Mutating a minibinder against a Paraburkholderia universal stress protein

Target universal stress protein: MNDLPNSCIDGRVVAVRFRYVLVEYDGSTRTWMAVQRAADIAIEHGARLHVLWVVDMPTVGLDVALSVFEDEVWYATGQLESLRRDLGDRLAHTQIAVRVGERVREIVRYAREYSVGEVVVPVDRRMPKFMSAGARIKRMLADEGCKVTVVDVGDRS

Starting minibinder: MEVFAQYSSEDANLIGFEIEEEDSKELIYLIKDKKGKRYRVFIKVNKNGKKISESAKTKDGKEVDIDEIKEIVKNIKGEDSKLLKLLEQE

Structure prediction before any mutation:
Amino acid sequence: MNDLPNSCIDGRVVAVRFRYVLVEYDGSTRTWMAVQRAADIAIEHGARLHVLWVVDMPTVGLDVALSVFEDEVWYATGQLESLRRDLGDRLAHTQIAVRVGERVREIVRYAREYSVGEVVVPVDRRMPKFMSAGARIKRMLADEGCKVTVVDVGDRS
Amino acid sequence: MEVFAQYSSEDANLIGFEIEEEDSKELIYLIKDKKGKRYRVFIKVNKNGKKISESAKTKDGKEVDIDEIKEIVKNIKGEDSKLLKLLEQE
Repeated sequence: MNDLPNSCIDGRVVAVRFRYVLVEYDGSTRTWMAVQRAADIAIEHGARLHVLWVVDMPTVGLDVALSVFEDEVWYATGQLESLRRDLGDRLAHTQIAVRVGERVREIVRYAREYSVGEVVVPVDRRMPKFMSAGARIKRMLADEGCKVTVVDVGDRS
Repeated sequence: MEVFAQYSSEDANLIGFEIEEEDSKELIYLIKDKKGKRYRVFIKVNKNGKKISESAKTKDGKEVDIDEIKEIVKNIKGEDSKLLKLLEQE
């Protein structure tokens, strides 16, 4: 049996775990820059890029919020499709997804579902570092073998 | 609330949401057909998965025949086909 493109450890064949890179996109320049960094990482490592848009779901009743979050769901879908096209042929297989819920929780859930190896997030300068999305994601994915990369894109980007 | 289905193709876009309640689930499907027309489908099921109620509306609130929704989603497969099965129940 020829080696798979994977490593063989202790005389047993270990299935190649696809290396996935996850990044959040919300249409802002800050997250667009994070997507560019995540795309570079994915290309460098031969990994598949996943781009996630999280629509915030208010705690009030769904009836009140439905028209508002539906518009954002369809806007997000269109923006993600456009972004995938703009990433070009080298990343044509990029997975795009829309989730609804609390931002950090949905990012972590997605990362677990796909066994993501790296999550890329922009820095949040408006919060203490320990309260940032990046810090929360790192804590929740501790011991999951998932690297969290925080991208500093500056205030005026 | 959790997304439990997502489908995107030239033919239709569908995103399904599930809200757990004490003795039932509410399922909400947001659908955009190939012409860009938007629909909302509301289905409530009990804990056994039996449909309690169903309705469909356009985005602007006009009632839509369930048979029209079935036609839009008839070719969806897998987990996304749950909507069609629920619409055909009863």

Every structure and binding outcome here is a computer prediction, and none has been measured in the laboratory.

In the starting binder, Gln6 hydrogen-bonds to the backbone of target Val98, Tyr39 grazes target Glu70, and Arg40 lies against target Leu66 and forms a salt bridge with Glu70. Does the binder attach better after Q6S/Y39W/R40A?

Prediction: No, it attaches less well. The variant finds no reliable placement on the target. Shortening two interface side chains may be responsible, though the three mutations cannot be separated. The starting design remains the parent sequence, the best so far and the basis for the next variant.

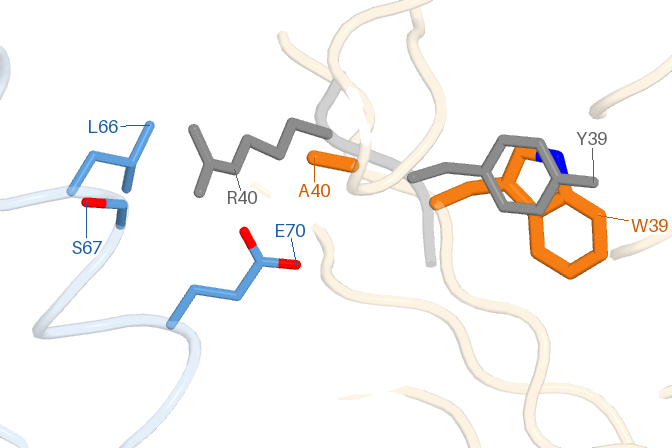
R40A and Y39W near target Leu66, Ser67 and Glu70, with old side chains gray, new ones orange and target residues blue. Here and below, any dashes link polar atoms that lie close in one sampled model; some don't hold up in repeat predictions, and the text doesn't count them.

Binder Ser55, in the fifth strand, makes no lasting contact with the target. What is the binding consequence of S55K?

Prediction: None. Lysine does not engage the target either, which probably explains why its length and charge matter so little. The parent sequence keeps Ser55.

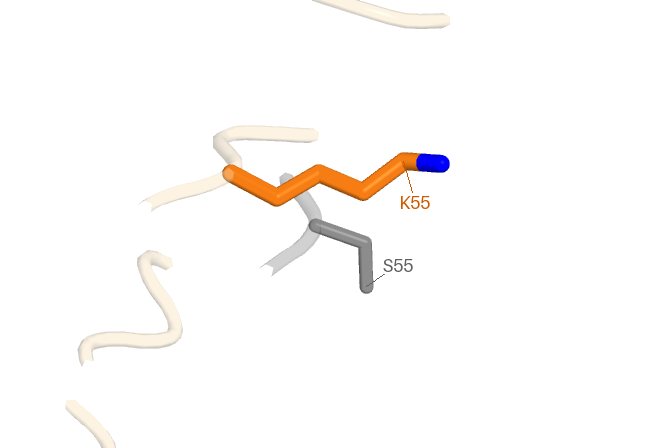
S55K, with no target residue close enough to draw.

Binder Glu2, in the first strand, forms a salt bridge with target Arg109. Is binding up, down or flat after E2R?

Prediction: Up, by a wide margin. Arg2 has no steady partner, but the binder shifts. Its Val3 meets target Met57, and its Gln6 rests on target Arg99 and hydrogen-bonds to the Val100 backbone. Some contacts with target Val73, Trp74 and Glu81 are lost. Reversing the charge may favor a better seating of the strand. E2R joins the parent sequence.

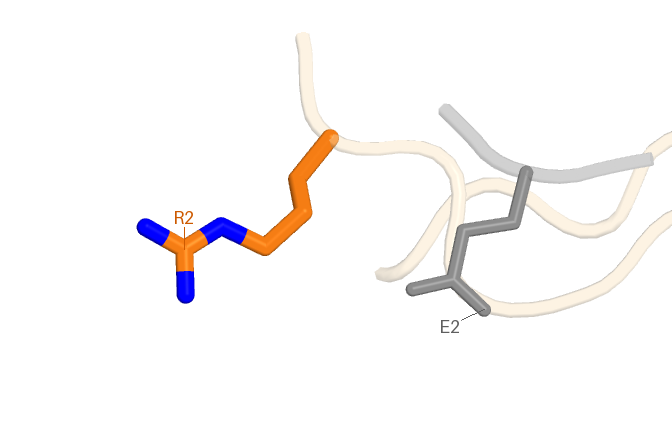
E2R, with the old binder laid onto the new pose and no target residue near enough to draw.

Binder loop residue Glu10 pairs with target Arg48 and hydrogen-bonds through its backbone to target Gln95. In the binder's fourth strand, Arg38 pairs with target Asp71 and leans on Trp74, while Arg40 holds target Leu66 and Glu70. Would adopting E10Q/R38K/R40K improve binding?

Prediction: No, a large setback. In a shifted pose, Gln10 only brushes target Arg84. The lysines keep target Trp74 and Glu70 but lose Asp71 and Leu66. Positive charge alone may not replace arginine's broad, flat tip, although losing the loop's salt bridge could matter as much.

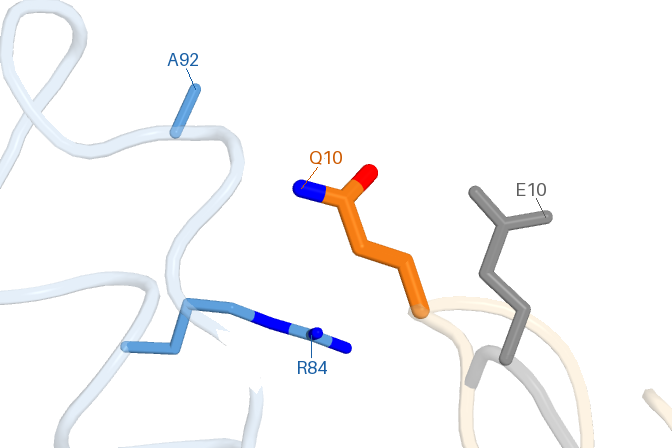
E10Q near target Arg84 and Ala92, with the old binder laid onto the new pose.

In the binder's third strand, Leu30 nestles against target Glu70, Val73 and Trp74, and Ile31 skims Trp74. Does L30I/I31W/R40H, which also replaces the arginine on target Leu66 and Glu70, cost any binding?

Prediction: Yes, much is lost. No dependable complex emerges. Isoleucine's different branching may spoil the fit, and histidine is shorter than arginine and mostly uncharged, making it a poor salt-bridge partner.

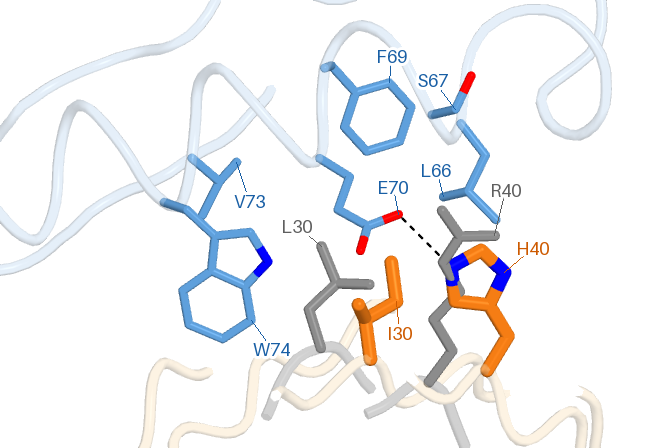
L30I and R40H near target Leu66, Glu70, Val73 and Trp74.

Binder Tyr29, also in the third strand, has no stable target contact. How would you characterise the effect of Y29F?

Prediction: Neutral, with binding about the same. Phe29 also stays clear of the target. The pose moves, bringing binder Met1 onto target Phe69 and Val100 and switching binder Gln6 from the Val100 backbone to that of Val98. These exchanges may roughly cancel, and the mutation is not kept.

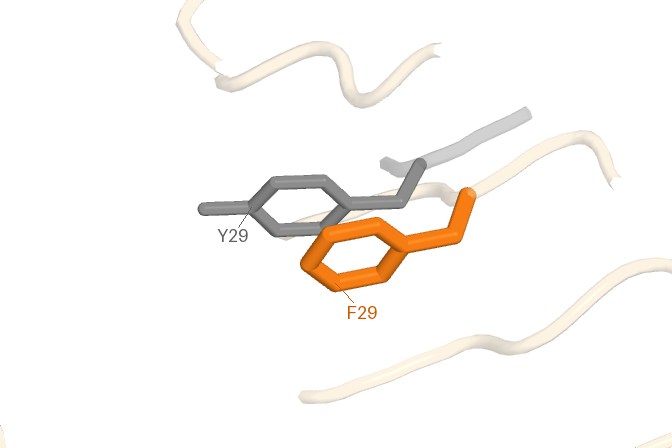
Y29F, with no target residue close enough to draw.

Binder loop residues Glu10 and Asp11 form salt bridges with target Arg48 and Arg84, as binder Arg40 does with target Glu70. Does the binder attach better after E10D/D11R/R40Q?

Prediction: No, it attaches far less well. Asp10 merely grazes target Arg84, and Arg11 has no steady partner. Gln40 keeps target Leu66 but offers Glu70 only a hydrogen bond. The combined loss of charge pairing is a likely cause.

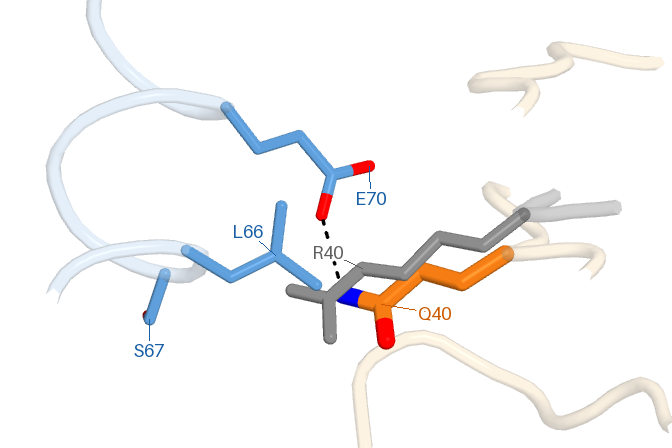
R40Q beside target Leu66, Ser67 and Glu70.

Binder Ser8, in the first strand, touches target Ala97 and hydrogen-bonds to the Val98 backbone. What verdict describes the binding consequence of S8I?

Prediction: Decline. Ile8 reaches target Thr77, Glu81 and Ile96, but has no hydroxyl for the hydrogen bond, and binder Gln6 lets go of target Arg99 and Val100. In this parent sequence, the new packing apparently does not repay those losses.

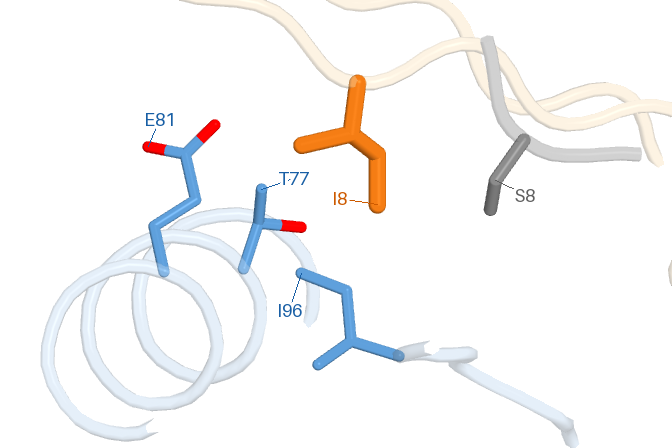
S8I near target Thr77, Glu81 and Ile96, with the old binder laid onto the new pose.

The backbones of binder Ser9 and Glu10 hydrogen-bond to target Gln95, Glu10 pairs with target Arg48, and fourth-strand Phe42 covers target Leu66. Is binding up, down or flat after S9G/E10D/F42H?

Prediction: Down, sharply. The binder shifts, Gly9 hardly reaches Gln95, and neither Asp10 nor His42 holds a contact. A more flexible loop, a shorter acid and a more polar ring could each contribute.

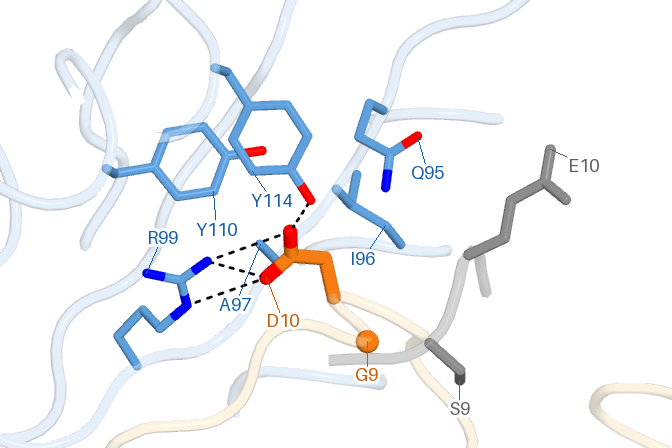
E10D and S9G near target Gln95, Ile96 and Ala97, with the old binder laid onto the new pose.

Binder Ile19, in the second strand, only just reaches target Leu62. Would replacing the parent sequence with the I19Q variant improve binding?

Prediction: No, a major setback. Gln19 makes no lasting contact, and the pose shifts, breaking the bond from binder Gln6 to target Val100 and placing binder Arg2 near the like charge of target Arg109. So light a contact hardly explains the drop, but isoleucine may help support the binder's own sheet.

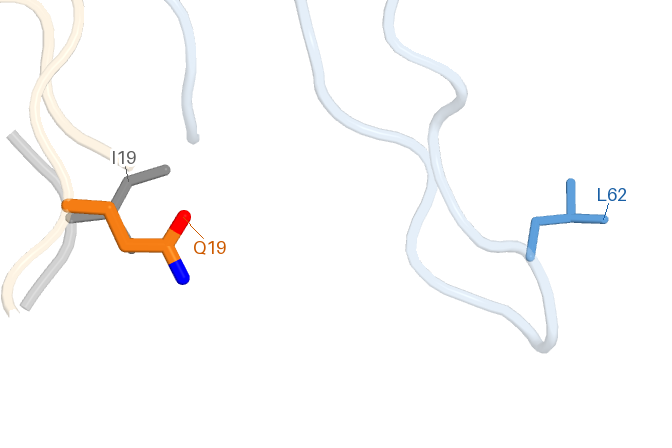
I19Q beside target Leu62.

Binder Gln6 lies on target Arg99 and Val100, hydrogen-bonding to Glu106 and the Val100 backbone. Binder Arg38 holds target Asp71 and Trp74, and Phe42 meets target Leu66. Does Q6L/R38Q/F42M cost any binding?

Prediction: Yes, a great deal. The variant has no trustworthy pose. Leucine's side chain cannot hydrogen-bond and glutamine cannot form a salt bridge, so missing polar anchors are a plausible cause.

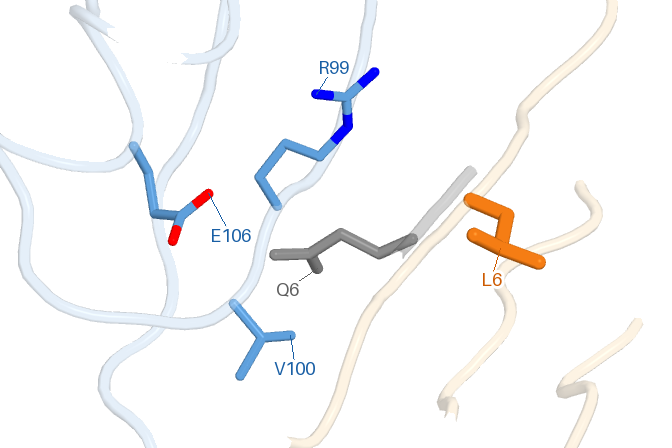
Q6L near target Arg99, Val100 and Glu106, with the variant laid onto the earlier design's pose.

In the binder's second strand, Ala12 touches target Thr77 and Ile96, and Ile15 touches target Trp74 and Val98. Third-strand Ile28 brushes target Leu62. How would you characterise A12V/I15Y/I28L?

Prediction: Favorable, as binding improves. Tyr15 spans target Val73, Trp74 and Val98 and hydrogen-bonds to Thr77, while Val12 loses steady contact and Leu28 skims target Leu62 and Leu66. The pose shifts, bringing binder Val3 onto target Arg99 and Val100. Tyrosine seems suited to a greasy patch with a polar rim, though this variant does not isolate it. All three mutations enter the parent sequence.

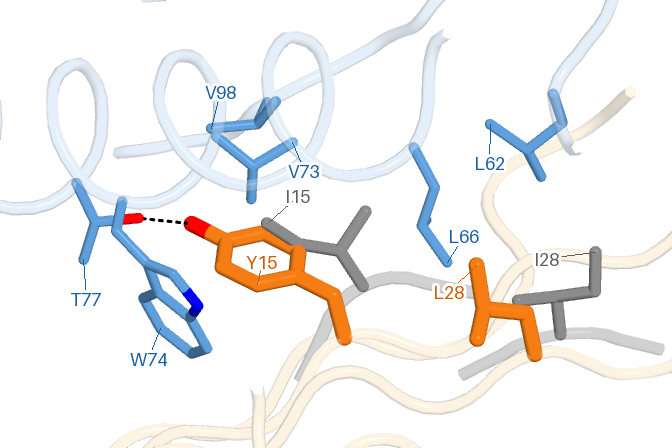
I15Y and I28L with target Leu62, Leu66, Val73, Trp74, Thr77 and Val98.

Binder Phe17, in the second strand, sits against target Phe69, Val73 and Val100. Binder Leu30 contacts target Glu70, Val73 and Trp74, and Arg38 holds target Asp71 and Trp74. Does the binder attach better after F17W/L30A/R38N?

Prediction: No, it attaches much less well. No convincing complex forms. Tryptophan may crowd the interface, alanine may leave a hollow, and asparagine lacks the charge to pair with Asp71.

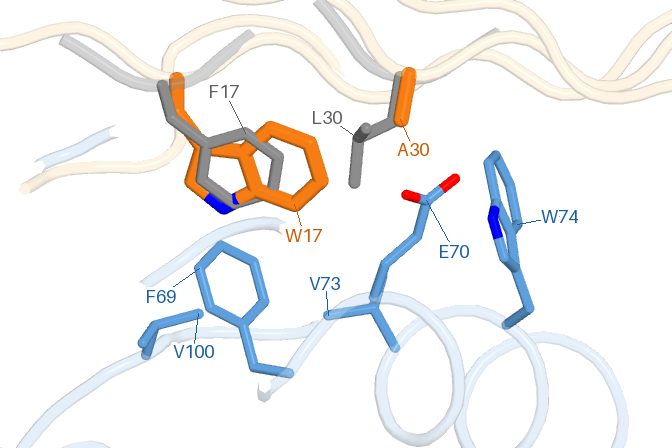
L30A and F17W among target Phe69, Glu70, Val73, Trp74 and Val100.

Binder Val3 rests on target Arg99 and Val100, Gln6 now hydrogen-bonds to the backbone of target Ile96 and Val98, and third-strand Lys32 lies along target Trp74. What does V3F/Q6V/K32V do to binding?

Prediction: Decline. The drop is steep, and the binder's placement becomes uncertain. Valine can reproduce neither glutamine's hydrogen bonds nor lysine's reach, and phenylalanine may be too bulky, but their shares of the loss are unknown.

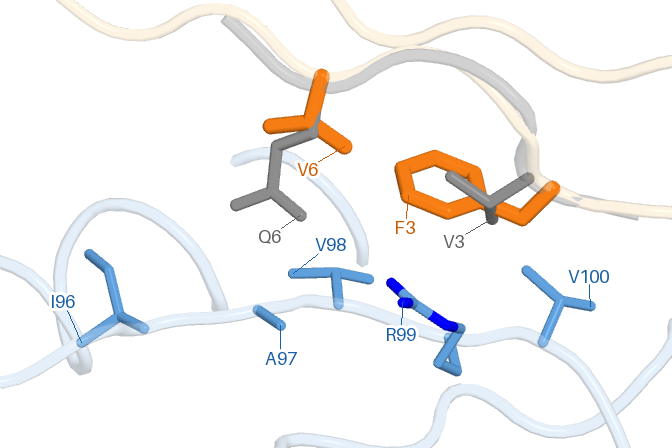
Q6V and V3F along target Ile96 to Val100, with the variant laid onto the earlier design's pose.

Binder Tyr15 covers target Val73, Trp74 and Val98 and hydrogen-bonds to Thr77. Is binding up, down or flat after the reversal Y15I?

Prediction: Down. Ile15 retains Val73 and Val98 but gives up Trp74 and Thr77, and binder Gln6 loses its bond to target Ile96. This single mutation indicates that tyrosine itself contributes, probably through both ring and hydroxyl. Tyr15 stays.

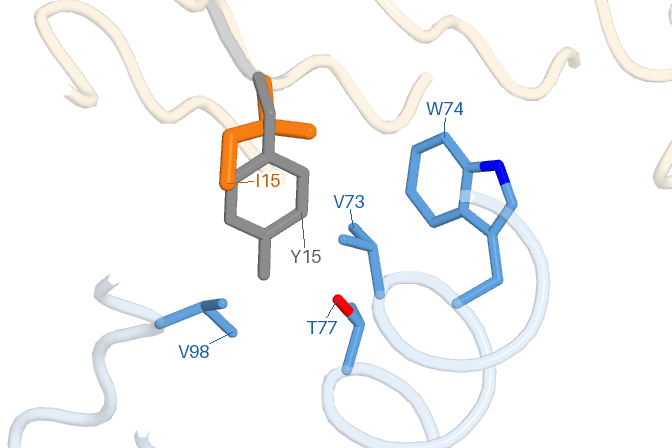
Y15I beside target Val73, Trp74, Thr77 and Val98.

Binder Gln6 bonds to the backbone of target Ile96 and Val98, Ile31 grazes target Trp74, and Arg40 engages target Leu66 and Glu70. Would adopting Q6L/I31D/R40G improve binding?

Prediction: No, a severe setback. The variant settles into no reliable position. It removes side chains that supply hydrogen bonds and a salt bridge, and aspartate and glycine, both poor strand formers, may also weaken the sheet.

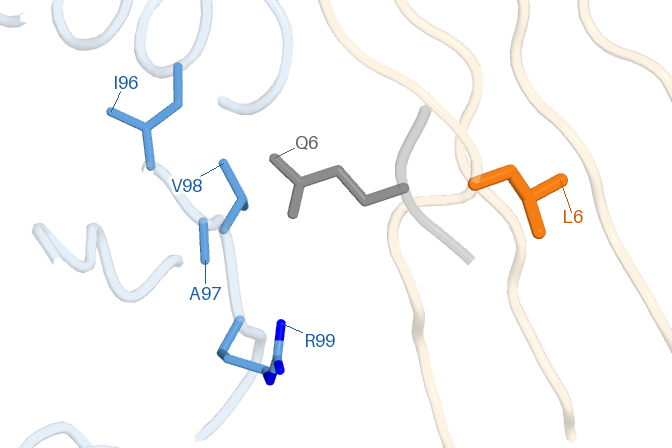
Q6L along target Ile96 to Arg99, with the variant laid onto the earlier design's pose.

Binder Ser8 now hydrogen-bonds to target Glu81, while first-strand Phe4 and fifth-strand Ala56 have no steady target contact. Does F4I/S8I/A56I cost any binding?

Prediction: No, it gains binding. Ile8 lies against target Glu81 and Ile96, Ile4 and Ile56 stay off the target, and binder Val3 loses target Val100. Unlike the earlier S8I variant, this one preserves the hydrogen bonds from binder Gln6 to the target backbone. That may let the packing pay off, or the other isoleucines may help within the binder. All three mutations are kept.

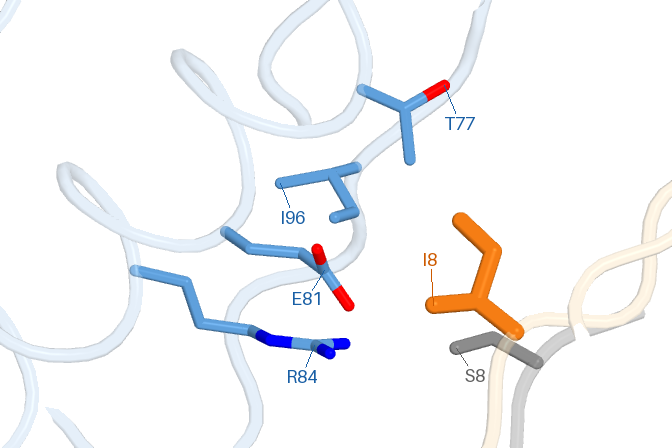
S8I beside target Thr77, Glu81, Arg84 and Ile96.

The best design overall carries E2R/F4I/S8I/A12V/I15Y/I28L/A56I. Its interface is modelled with confidence, and it is predicted to bind far better than the start.

Final minibinder: MRVIAQYISEDVNLYGFEIEEEDSKELLYLIKDKKGKRYRVFIKVNKNGKKISESIKTKDGKEVDIDEIKEIVKNIKGEDSKLLKLLEQE

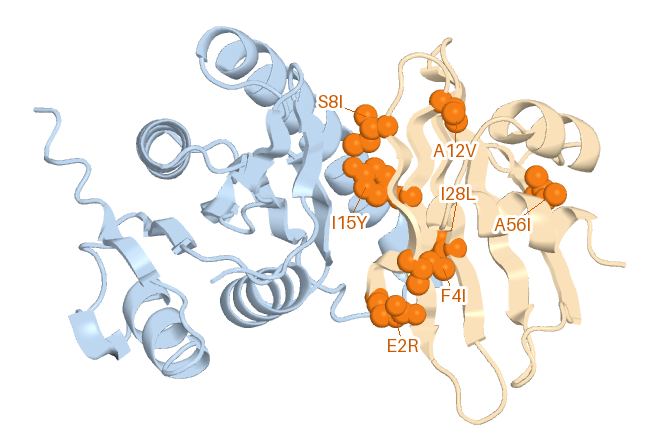
The whole final complex, with the target pale blue, the binder pale orange and side chains that differ from the start as orange spheres.

The predictions favor a binder sheet that covers the target's hydrophobic patch around Phe69, Val73, Trp74 and Val98. That means tyrosine at binder position 15, able to reach target Thr77, with nonpolar Phe17, Leu30 and Phe42 alongside. They also favor arginines at 38 and 40 facing target Asp71 and Glu70, and glutamine at 6 bonding to the target strand's backbone. Apart from Tyr15, the evidence for these residues comes from combined mutations.

At the binder's edges, the predictions prefer arginine to glutamate at 2 and isoleucine to glutamine at 19, despite little direct contact, while isoleucine at 8 appears to depend on its context. They argue against shortening or neutralizing the polar anchors, disturbing the acidic loop at 10 and 11, and hollowing out or crowding the hydrophobic center.